Engineer: The only tryptophan at this site sits on the first strand of the target, a cytosolic fatty-acid binding protein domain from Cyclophyllidea tapeworms. The binder is a 92-residue minibinder.

Target sequence: MDGFLGTWKMVSSEGFDQVMIRLGVDYLTRKTGNAIKPVIKIERHPDLPDTFTLQTINTFRSTLVQFKLGEPFLETTVDGRKVKTVITLEKSEHGGSWILRQCQVGDKVADIERRLVGSNEMHVVRSQ

Starting binder: MSKRLTSKELIEILKKHGLTPAMVVEILFDLAMDIGGPPVSSNPENLRRYKEIMRNPELVELIRELREIIDEMPGLRLRLRYVRISEDEVEQ

Modelled complex:
Amino acid sequence: MDGFLGTWKMVSSEGFDQVMIRLGVDYLTRKTGNAIKPVIKIERHPDLPDTFTLQTINTFRSTLVQFKLGEPFLETTVDGRKVKTVITLEKSEHGGSWILRQCQVGDKVADIERRLVGSNEMHVVRSQ
Amino acid sequence: MSKRLTSKELIEILKKHGLTPAMVVEILFDLAMDIGGPPVSSNPENLRRYKEIMRNPELVELIRELREIIDEMPGLRLRLRYVRISEDEVEQ
């Protein structure tokens, strides 16, 4: 977990512009969207053992979840569904780097992988 | 055709209800990432505006319809790159 702790600012996205294009979002709104630079904070809970917080920070909607690795927790999605989520720390197959994986359990499995690239970059992949 | 709106039409209805382009994009990003958790904000006016939207069942249904359209996109994959910043940089 230590390598993932800290404050992280998004510097690029691949695929989100394609999502907006496929939804029919107008050019000016897409230009606004491509300028958004959300922040992620991953921290140890100050008081609870083995507990972490993951905060996403944006202009209008910021969220915070509290978790222990491997323990399911409930969260509410932006569209109002309640889902069970598990966050785990896994070792990569290809060279011993760590993956912070976030999975939702339910009718549809959502998968977010967070990987460290050196000490100062984090790459995040959402696939379906 | 009361329930068969296109995603473009759904987005225009959200804007007509007062969502700025930045708010719309944040909702779409959170839908595409399927990010959950209780909303918090340092700006009380932004949090109030978001809560008003989420109390309107018609707007929530539009957001769910957008979610369903995104869920059906073949080959959807988002790759995001983050860099570490210091607390001093955030507070500047």

Analyst: All the structures and binding outcomes here are computational estimates, and none has been measured.

Engineer: Is E26->D + R81->Y + I85->V bad news for binding?

Analyst: Neither good nor bad, by prediction, so the starting binder remains the current lead. D26, on the second helix, keeps glutamate's hydrogen bonds to the target's T59 to R61 backbone. Y81, on the binder's strand, trades a salt bridge with target E121 for a hydrogen bond to E14. V85 touches target T7 and K9 as isoleucine does.

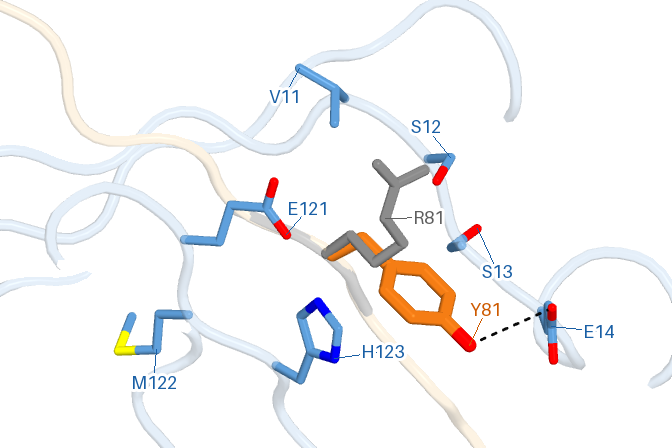
R81->Y near target S12, E14 and E121, with the old side chain gray, the new one orange and target residues blue. The close-ups each come from a single predicted structure, whose polar contacts are dashed; some don't hold up in repeat predictions, and the text doesn't count them.

Engineer: Does R77->I + V83->I hold the target more firmly?

Analyst: No, just as firmly in the model. Both lie on the strand. Position 77 loses its packing on target V125, while I83 still pairs with the target's K9 backbone and rests on V11, so its extra carbon seems to add little.

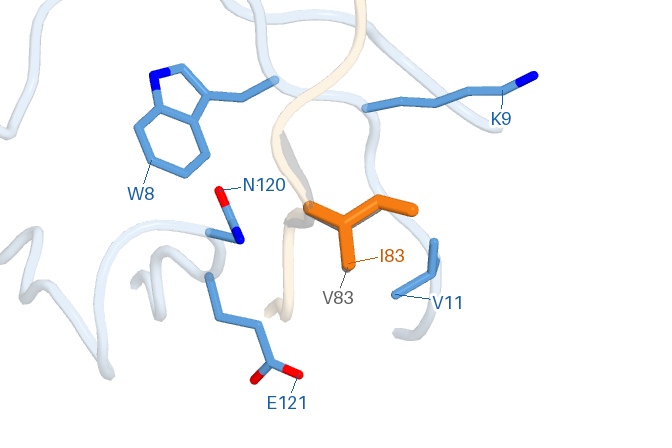
V83->I beside target K9 and V11.

Engineer: With I63->K + L80->T, is the complex more or less stable?

Analyst: About equally stable, as computed. Position 63, on the fourth helix, moves from target D79 to V78 and hydrogen bonds to its backbone. T80 keeps leucine's packing on target M10 and S13 and adds a hydrogen bond to the V124 backbone, perhaps offsetting its smaller size.

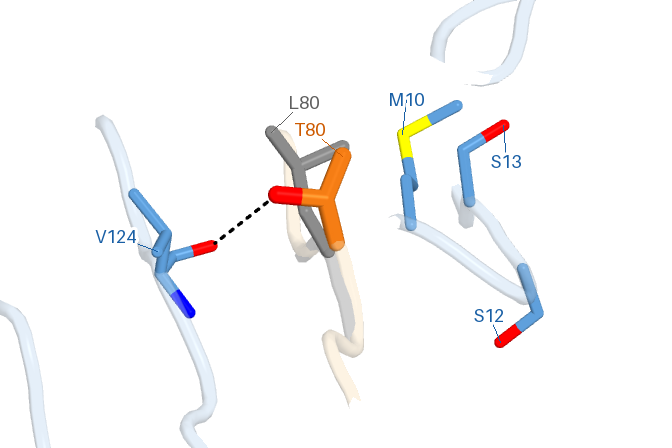
L80->T among target M10, S13 and V124.

Engineer: Is F29->K + N46->T likely to strengthen binding?

Analyst: No, it is predicted to weaken it. F29, on the second helix, lies against target M10, F16 and P38. Lysine loses M10 and brings a charge into that greasy patch, although it bonds to the G33 and I36 backbone. T46, on the third helix, loses asparagine's hydrogen bond to target T59. Either could be costly.

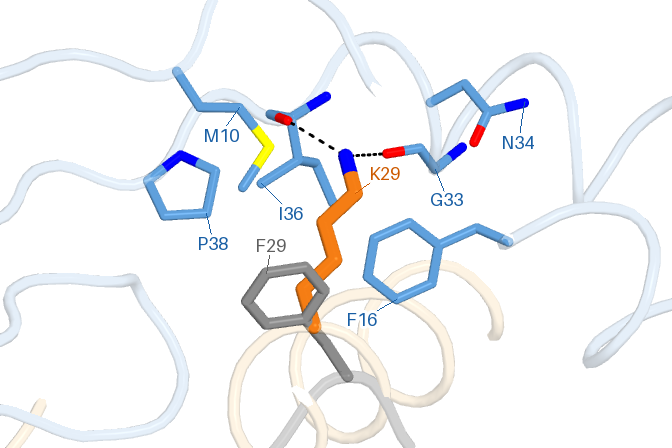
F29->K near target M10, F16, G33, I36 and P38.

Engineer: Does R49->L + R84->N spell trouble?

Analyst: No, the prediction is neutral. L49, on the third helix, settles against target F60, which arginine only grazes. At the strand's end, N84 exchanges hydrogen bonds to the target's G3, L5 and S119 backbone for one to T7, and stays against the tryptophan, W8.

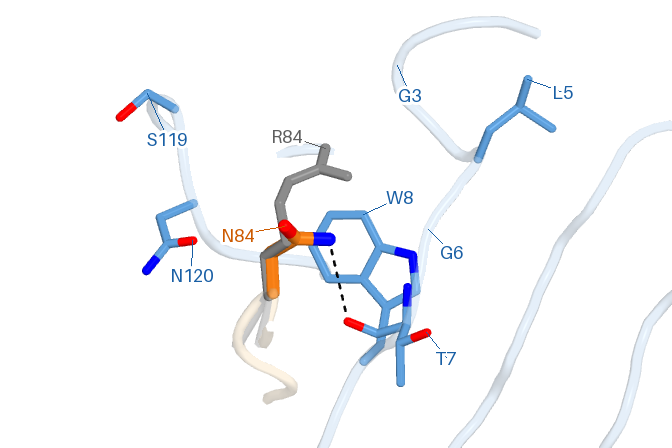
R84->N near target T7, W8 and N120.

Engineer: Would F29->V + V40->Q tighten the grip?

Analyst: No, the modelled grip is looser. V29 retains target F16 but loses M10 and P38. Q40, in a loop, keeps its backbone pairing with target S62 and also reaches L64. Valine may underfill the patch, though the glutamine could share the blame.

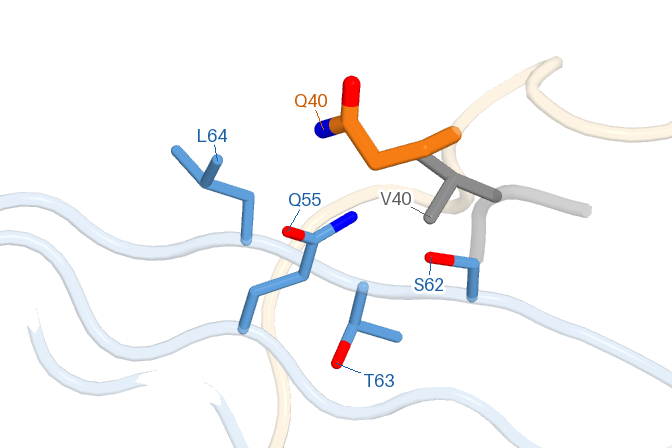
V40->Q beside target S62, T63 and L64.

Engineer: What does K15->R + L78->V do to the complex's stability?

Analyst: It is predicted to be more stable, and this design becomes the current lead. V78 keeps its backbone pairing with target R126 and now packs on F16. Branched valine suits a strand, which may help. R15, on the first helix, loses lysine's salt bridge to target D26 and hydrogen bond to T29, so its contacts offer no explanation for the gain.

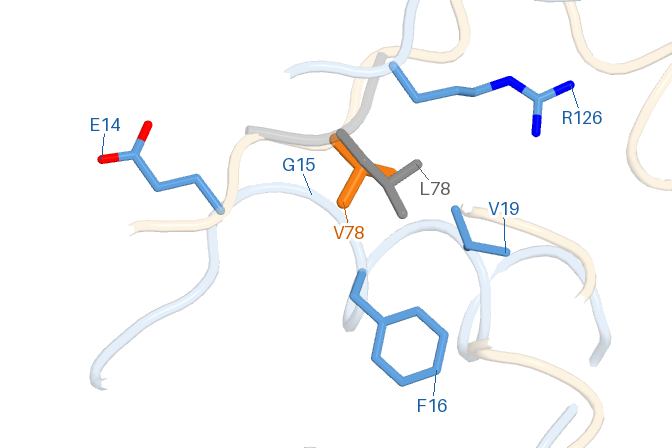
L78->V near target F16 and R126.

Engineer: Should F29->L + G36->N + R49->Y improve binding?

Analyst: No, the expected effect is neutral. L29 touches only target F16, as valine does, so losing M10 and P38 is not always decisive. The additions may compensate: N36, in a loop, hydrogen bonds to target E75 and packs on T77, while Y49 lies against F60.

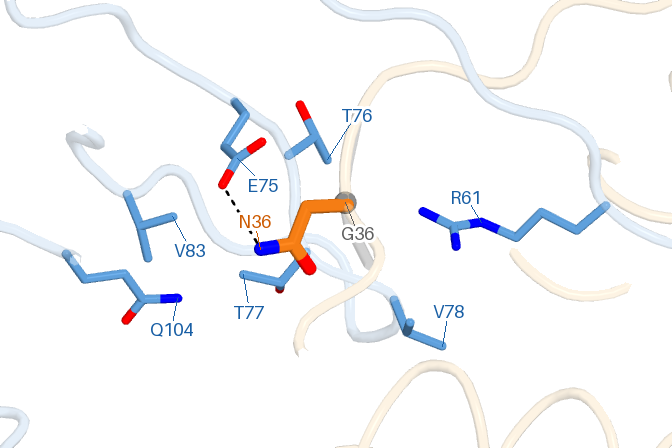
G36->N near target E75, T76 and T77.

Engineer: Is R84->L + E87->Y a setback?

Analyst: Neither a setback nor an advance in the model. L84 gives up arginine's side-chain hydrogen bonds but still covers target W8 and N120. Y87, in the tail, swaps links to target T7 and K41 for packing on L5. Those polar contacts look dispensable.

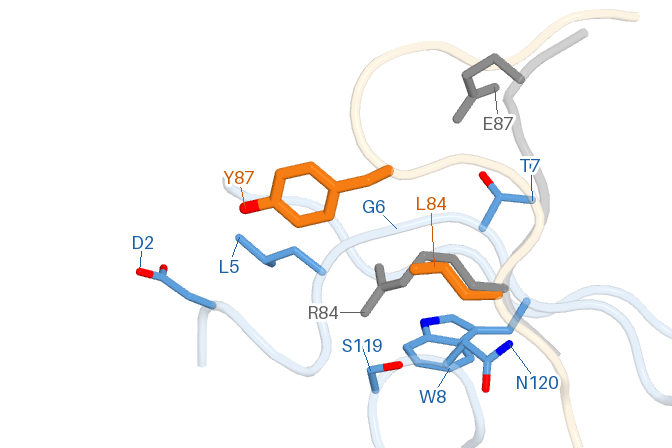
R84->L and E87->Y near target L5, T7, W8 and N120.

Engineer: Is the target bound more firmly with E26->M + L80->Y + Y82->F?

Analyst: No, less firmly, as predicted. Methionine cannot make glutamate's hydrogen bonds to the target's T59 to R61 backbone, a plausible cost. Y80 adds target F16 but brings more bulk. F82 keeps tyrosine's contacts, including target W8, I40 and M122, so it is the least obvious suspect.

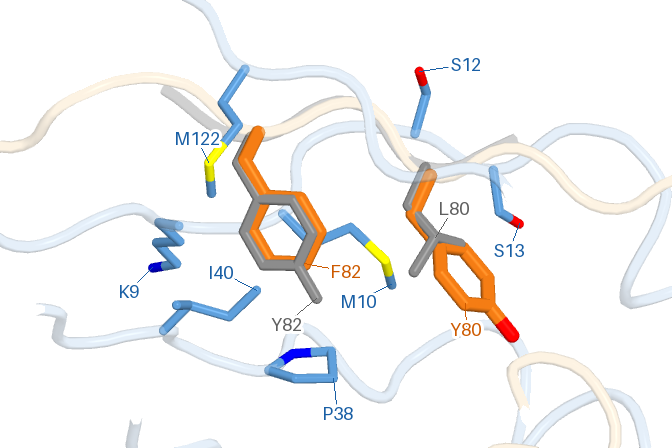
Y82->F and L80->Y near target M10, S13, I40 and M122.

Engineer: Would D30->F + Y82->H make the complex more or less stable?

Analyst: Much less stable, by the calculation. F30, on the second helix, replaces a salt bridge to target R61 with packing on T56, N58 and V78. H82 loses target M10, I40, M122 and V124, and its backbone pairs with N120 instead of M122. The smaller, more polar ring may anchor the strand poorly.

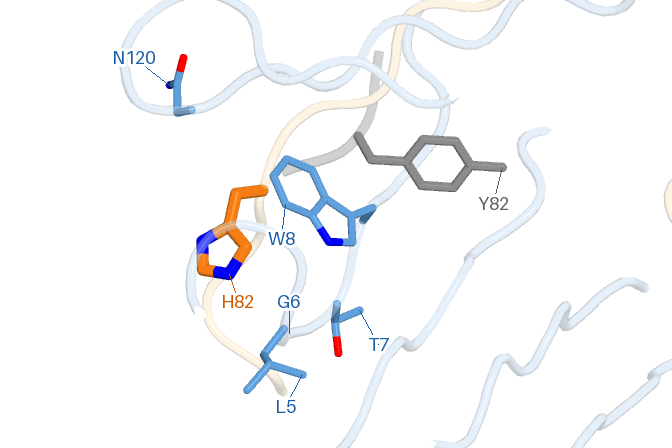
Y82->H near target W8 and N120, with the old binder laid onto the new pose.

Engineer: Is stronger binding likely from N46->M + I70->A?

Analyst: No, weaker binding is expected. M46 stays on target F60 but, like threonine, loses the hydrogen bond to T59. A70, on the fourth helix, hardly reaches target L23, where isoleucine packs, and the backbone bond to Q128 goes too. Both losses could matter.

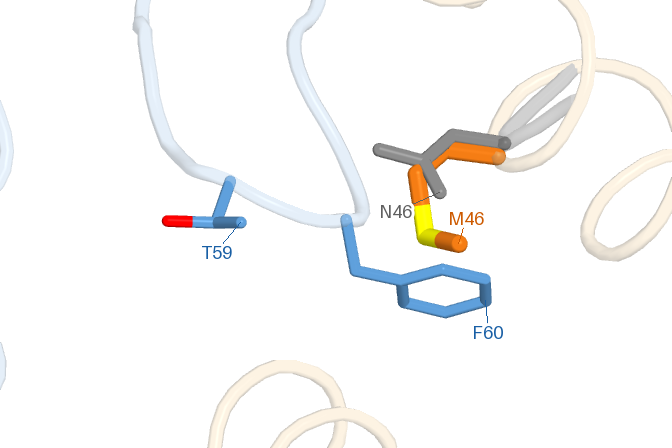
N46->M beside target T59 and F60.

Engineer: Is R67->Y + R84->M bad for binding?

Analyst: Neither bad nor good, as modelled. Y67, on the fourth helix, removes a positive charge near target R81 and packs on D79 and R81. M84 keeps target W8 but sheds arginine's side-chain hydrogen bonds. Easing the repulsion brings no evident net benefit.

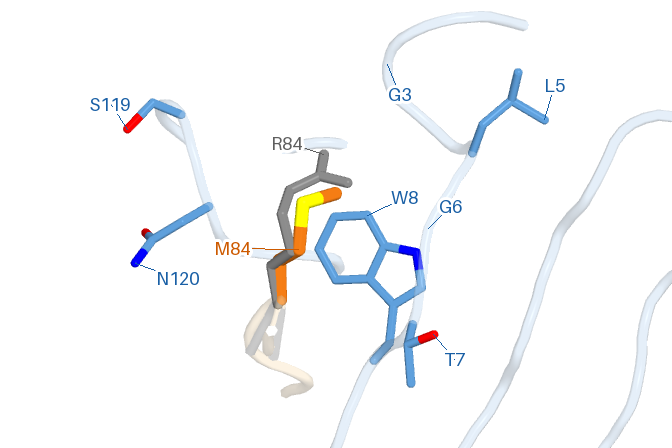
R84->M near target W8 and N120.

Engineer: Does P38->K + Y50->Q + Y82->F give a firmer hold than the current lead?

Analyst: Yes, the predicted hold is firmer, and this becomes the current lead. Unlike proline, the loop's K38 has a backbone NH, and it pairs with target L64. Q50, on the third helix, leaves target F60 but hydrogen bonds to the S62 backbone. F82 adds target P38 to its hydrophobic neighbors. It also appears in a weaker design, and no single change can be credited here.

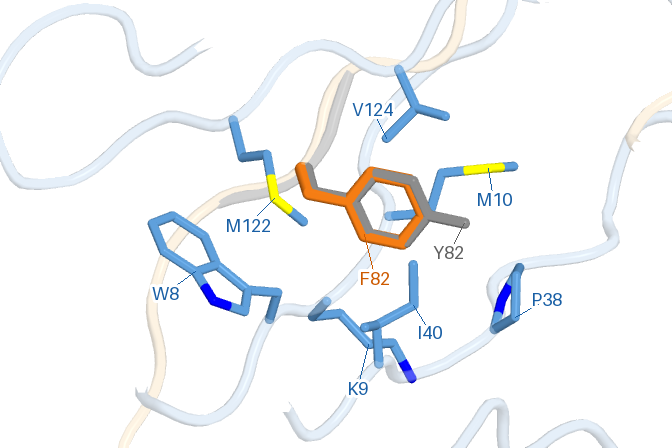
Y82->F among target W8, M10, P38, I40, M122 and V124.

Engineer: How stable is the complex with I35->Y + R79->L + R84->Y?

Analyst: Less stable, in the prediction. Y35, in a loop, adds target I112 to its contact with T56. L79, on the strand, gains packing on target E14 and H123, though it removes a positive charge near that glutamate. Y84 touches the same residues as the tolerated leucine. The contacts don't clearly explain the decline.

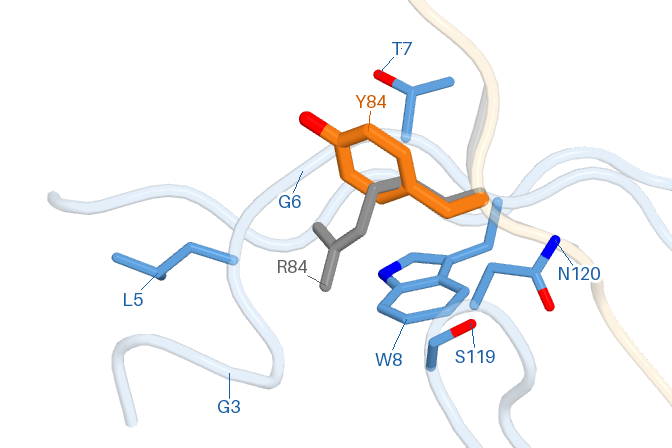
R84->Y near target G6, W8 and N120.

Engineer: Is M33->L + L76->E likely to help?

Analyst: No, the model expects weaker binding. M33, on the second helix, and L76, just before the strand, both pack on target R126, and neither replacement does. Glutamate forms no salt bridge with that arginine either, so nonpolar reach seems useful here.

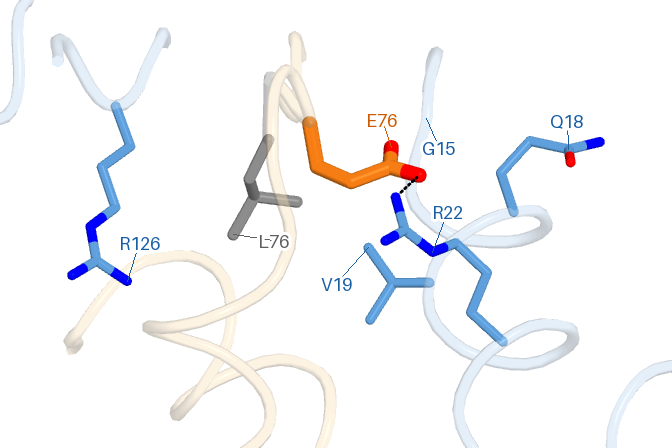
L76->E near target Q18, V19 and R126.

Engineer: Is E26->Y + F82->H bad news?

Analyst: Yes, very bad news for predicted binding, and the pose shifts. Y26 bonds to target T59 but loses the backbone hydrogen bonds along that loop. H82 again leaves target M10, I40, M122 and V124 and pairs with N120. Both large drops include this histidine, which implicates it, although it never appears alone.

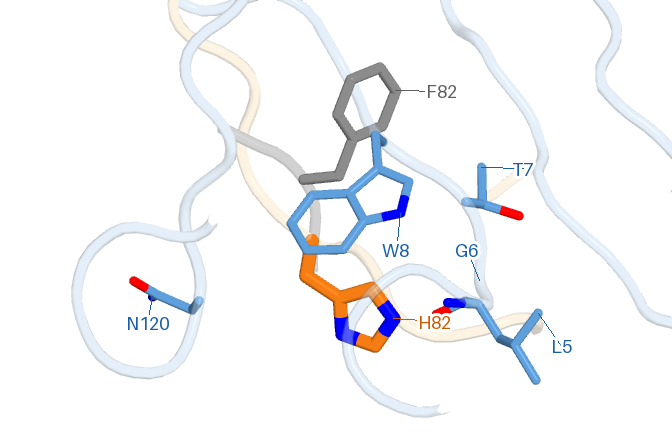
F82->H near target G6, W8 and N120, with the old binder laid onto the new pose.

Engineer: Does N46->K + R84->P secure the target more firmly?

Analyst: Yes, more firmly, as computed, making this the current lead. K46 replaces the bond to target T59 with hydrogen bonds to S62 and the N58 backbone, and packs on F60 and R61. Unlike threonine and methionine, it keeps a polar link there. P84 loses arginine's hydrogen bonds, even the backbone pairing with target N120, yet stays on W8 and may stiffen the strand's end.

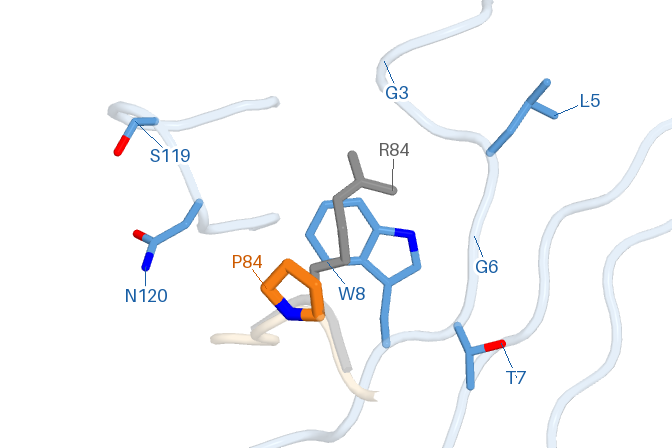
R84->P beside target W8 and N120.

Engineer: With V78->F + I85->V, is the complex more stable or less?

Analyst: Less stable, the model indicates. F78 keeps target F16 and adds packing on G15 and R126, but binder F29 loses target P38. V85 keeps its contacts and also appears in a neutral design, so I suspect the ring is too bulky.

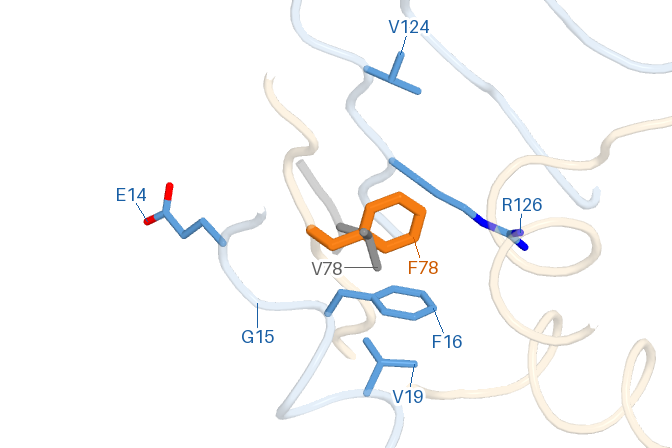
V78->F near target G15, F16 and R126.

Engineer: Which design comes out best overall?

Analyst: The one carrying K15->R + P38->K + N46->K + Y50->Q + L78->V + Y82->F + R84->P. Its modelled interface is confident, and its predicted binding is far better than the starting binder's.

Final binder: MSKRLTSKELIEILRKHGLTPAMVVEILFDLAMDIGGKPVSSNPEKLRRQKEIMRNPELVELIRELREIIDEMPGLRVRLRFVPISEDEVEQ

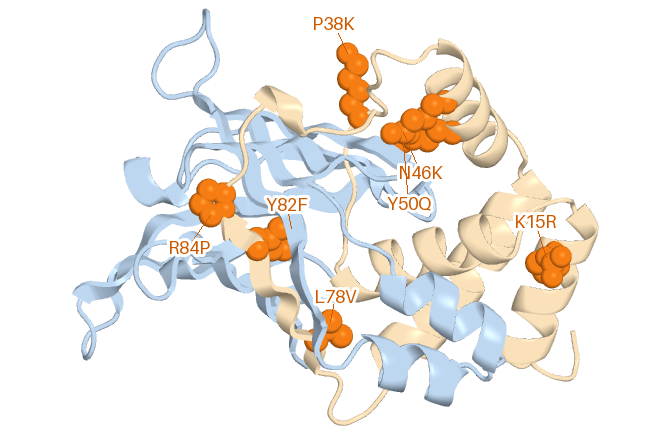
The whole final complex, with the target pale blue, the binder pale orange and side chains that differ from the start as orange spheres.

Engineer: So what does this target want from a binder?

Analyst: The predictions favor a strand paired with the target's backbone, with phenylalanine or tyrosine at binder position 82 against target W8, M10, I40, M122 and V124, and a compact valine at 78 against F16. They also favor a large hydrophobic residue at 29, and nonpolar packing from 33, 70 and 76 around target R126, L23 and V19.

Along target N58 to L64, they favor polar partners: acids at binder positions 26 and 30, lysine at 46, glutamine at 50 and backbone pairing at 38. Position 84 accepts varied side chains.

Since the changes come in groups, the warnings are inferences. The predictions argue most strongly against histidine at 82, and also against lysine or valine at 29, methionine or tyrosine at 26, losing the hydrogen bond at 46, and a bulky ring at 78.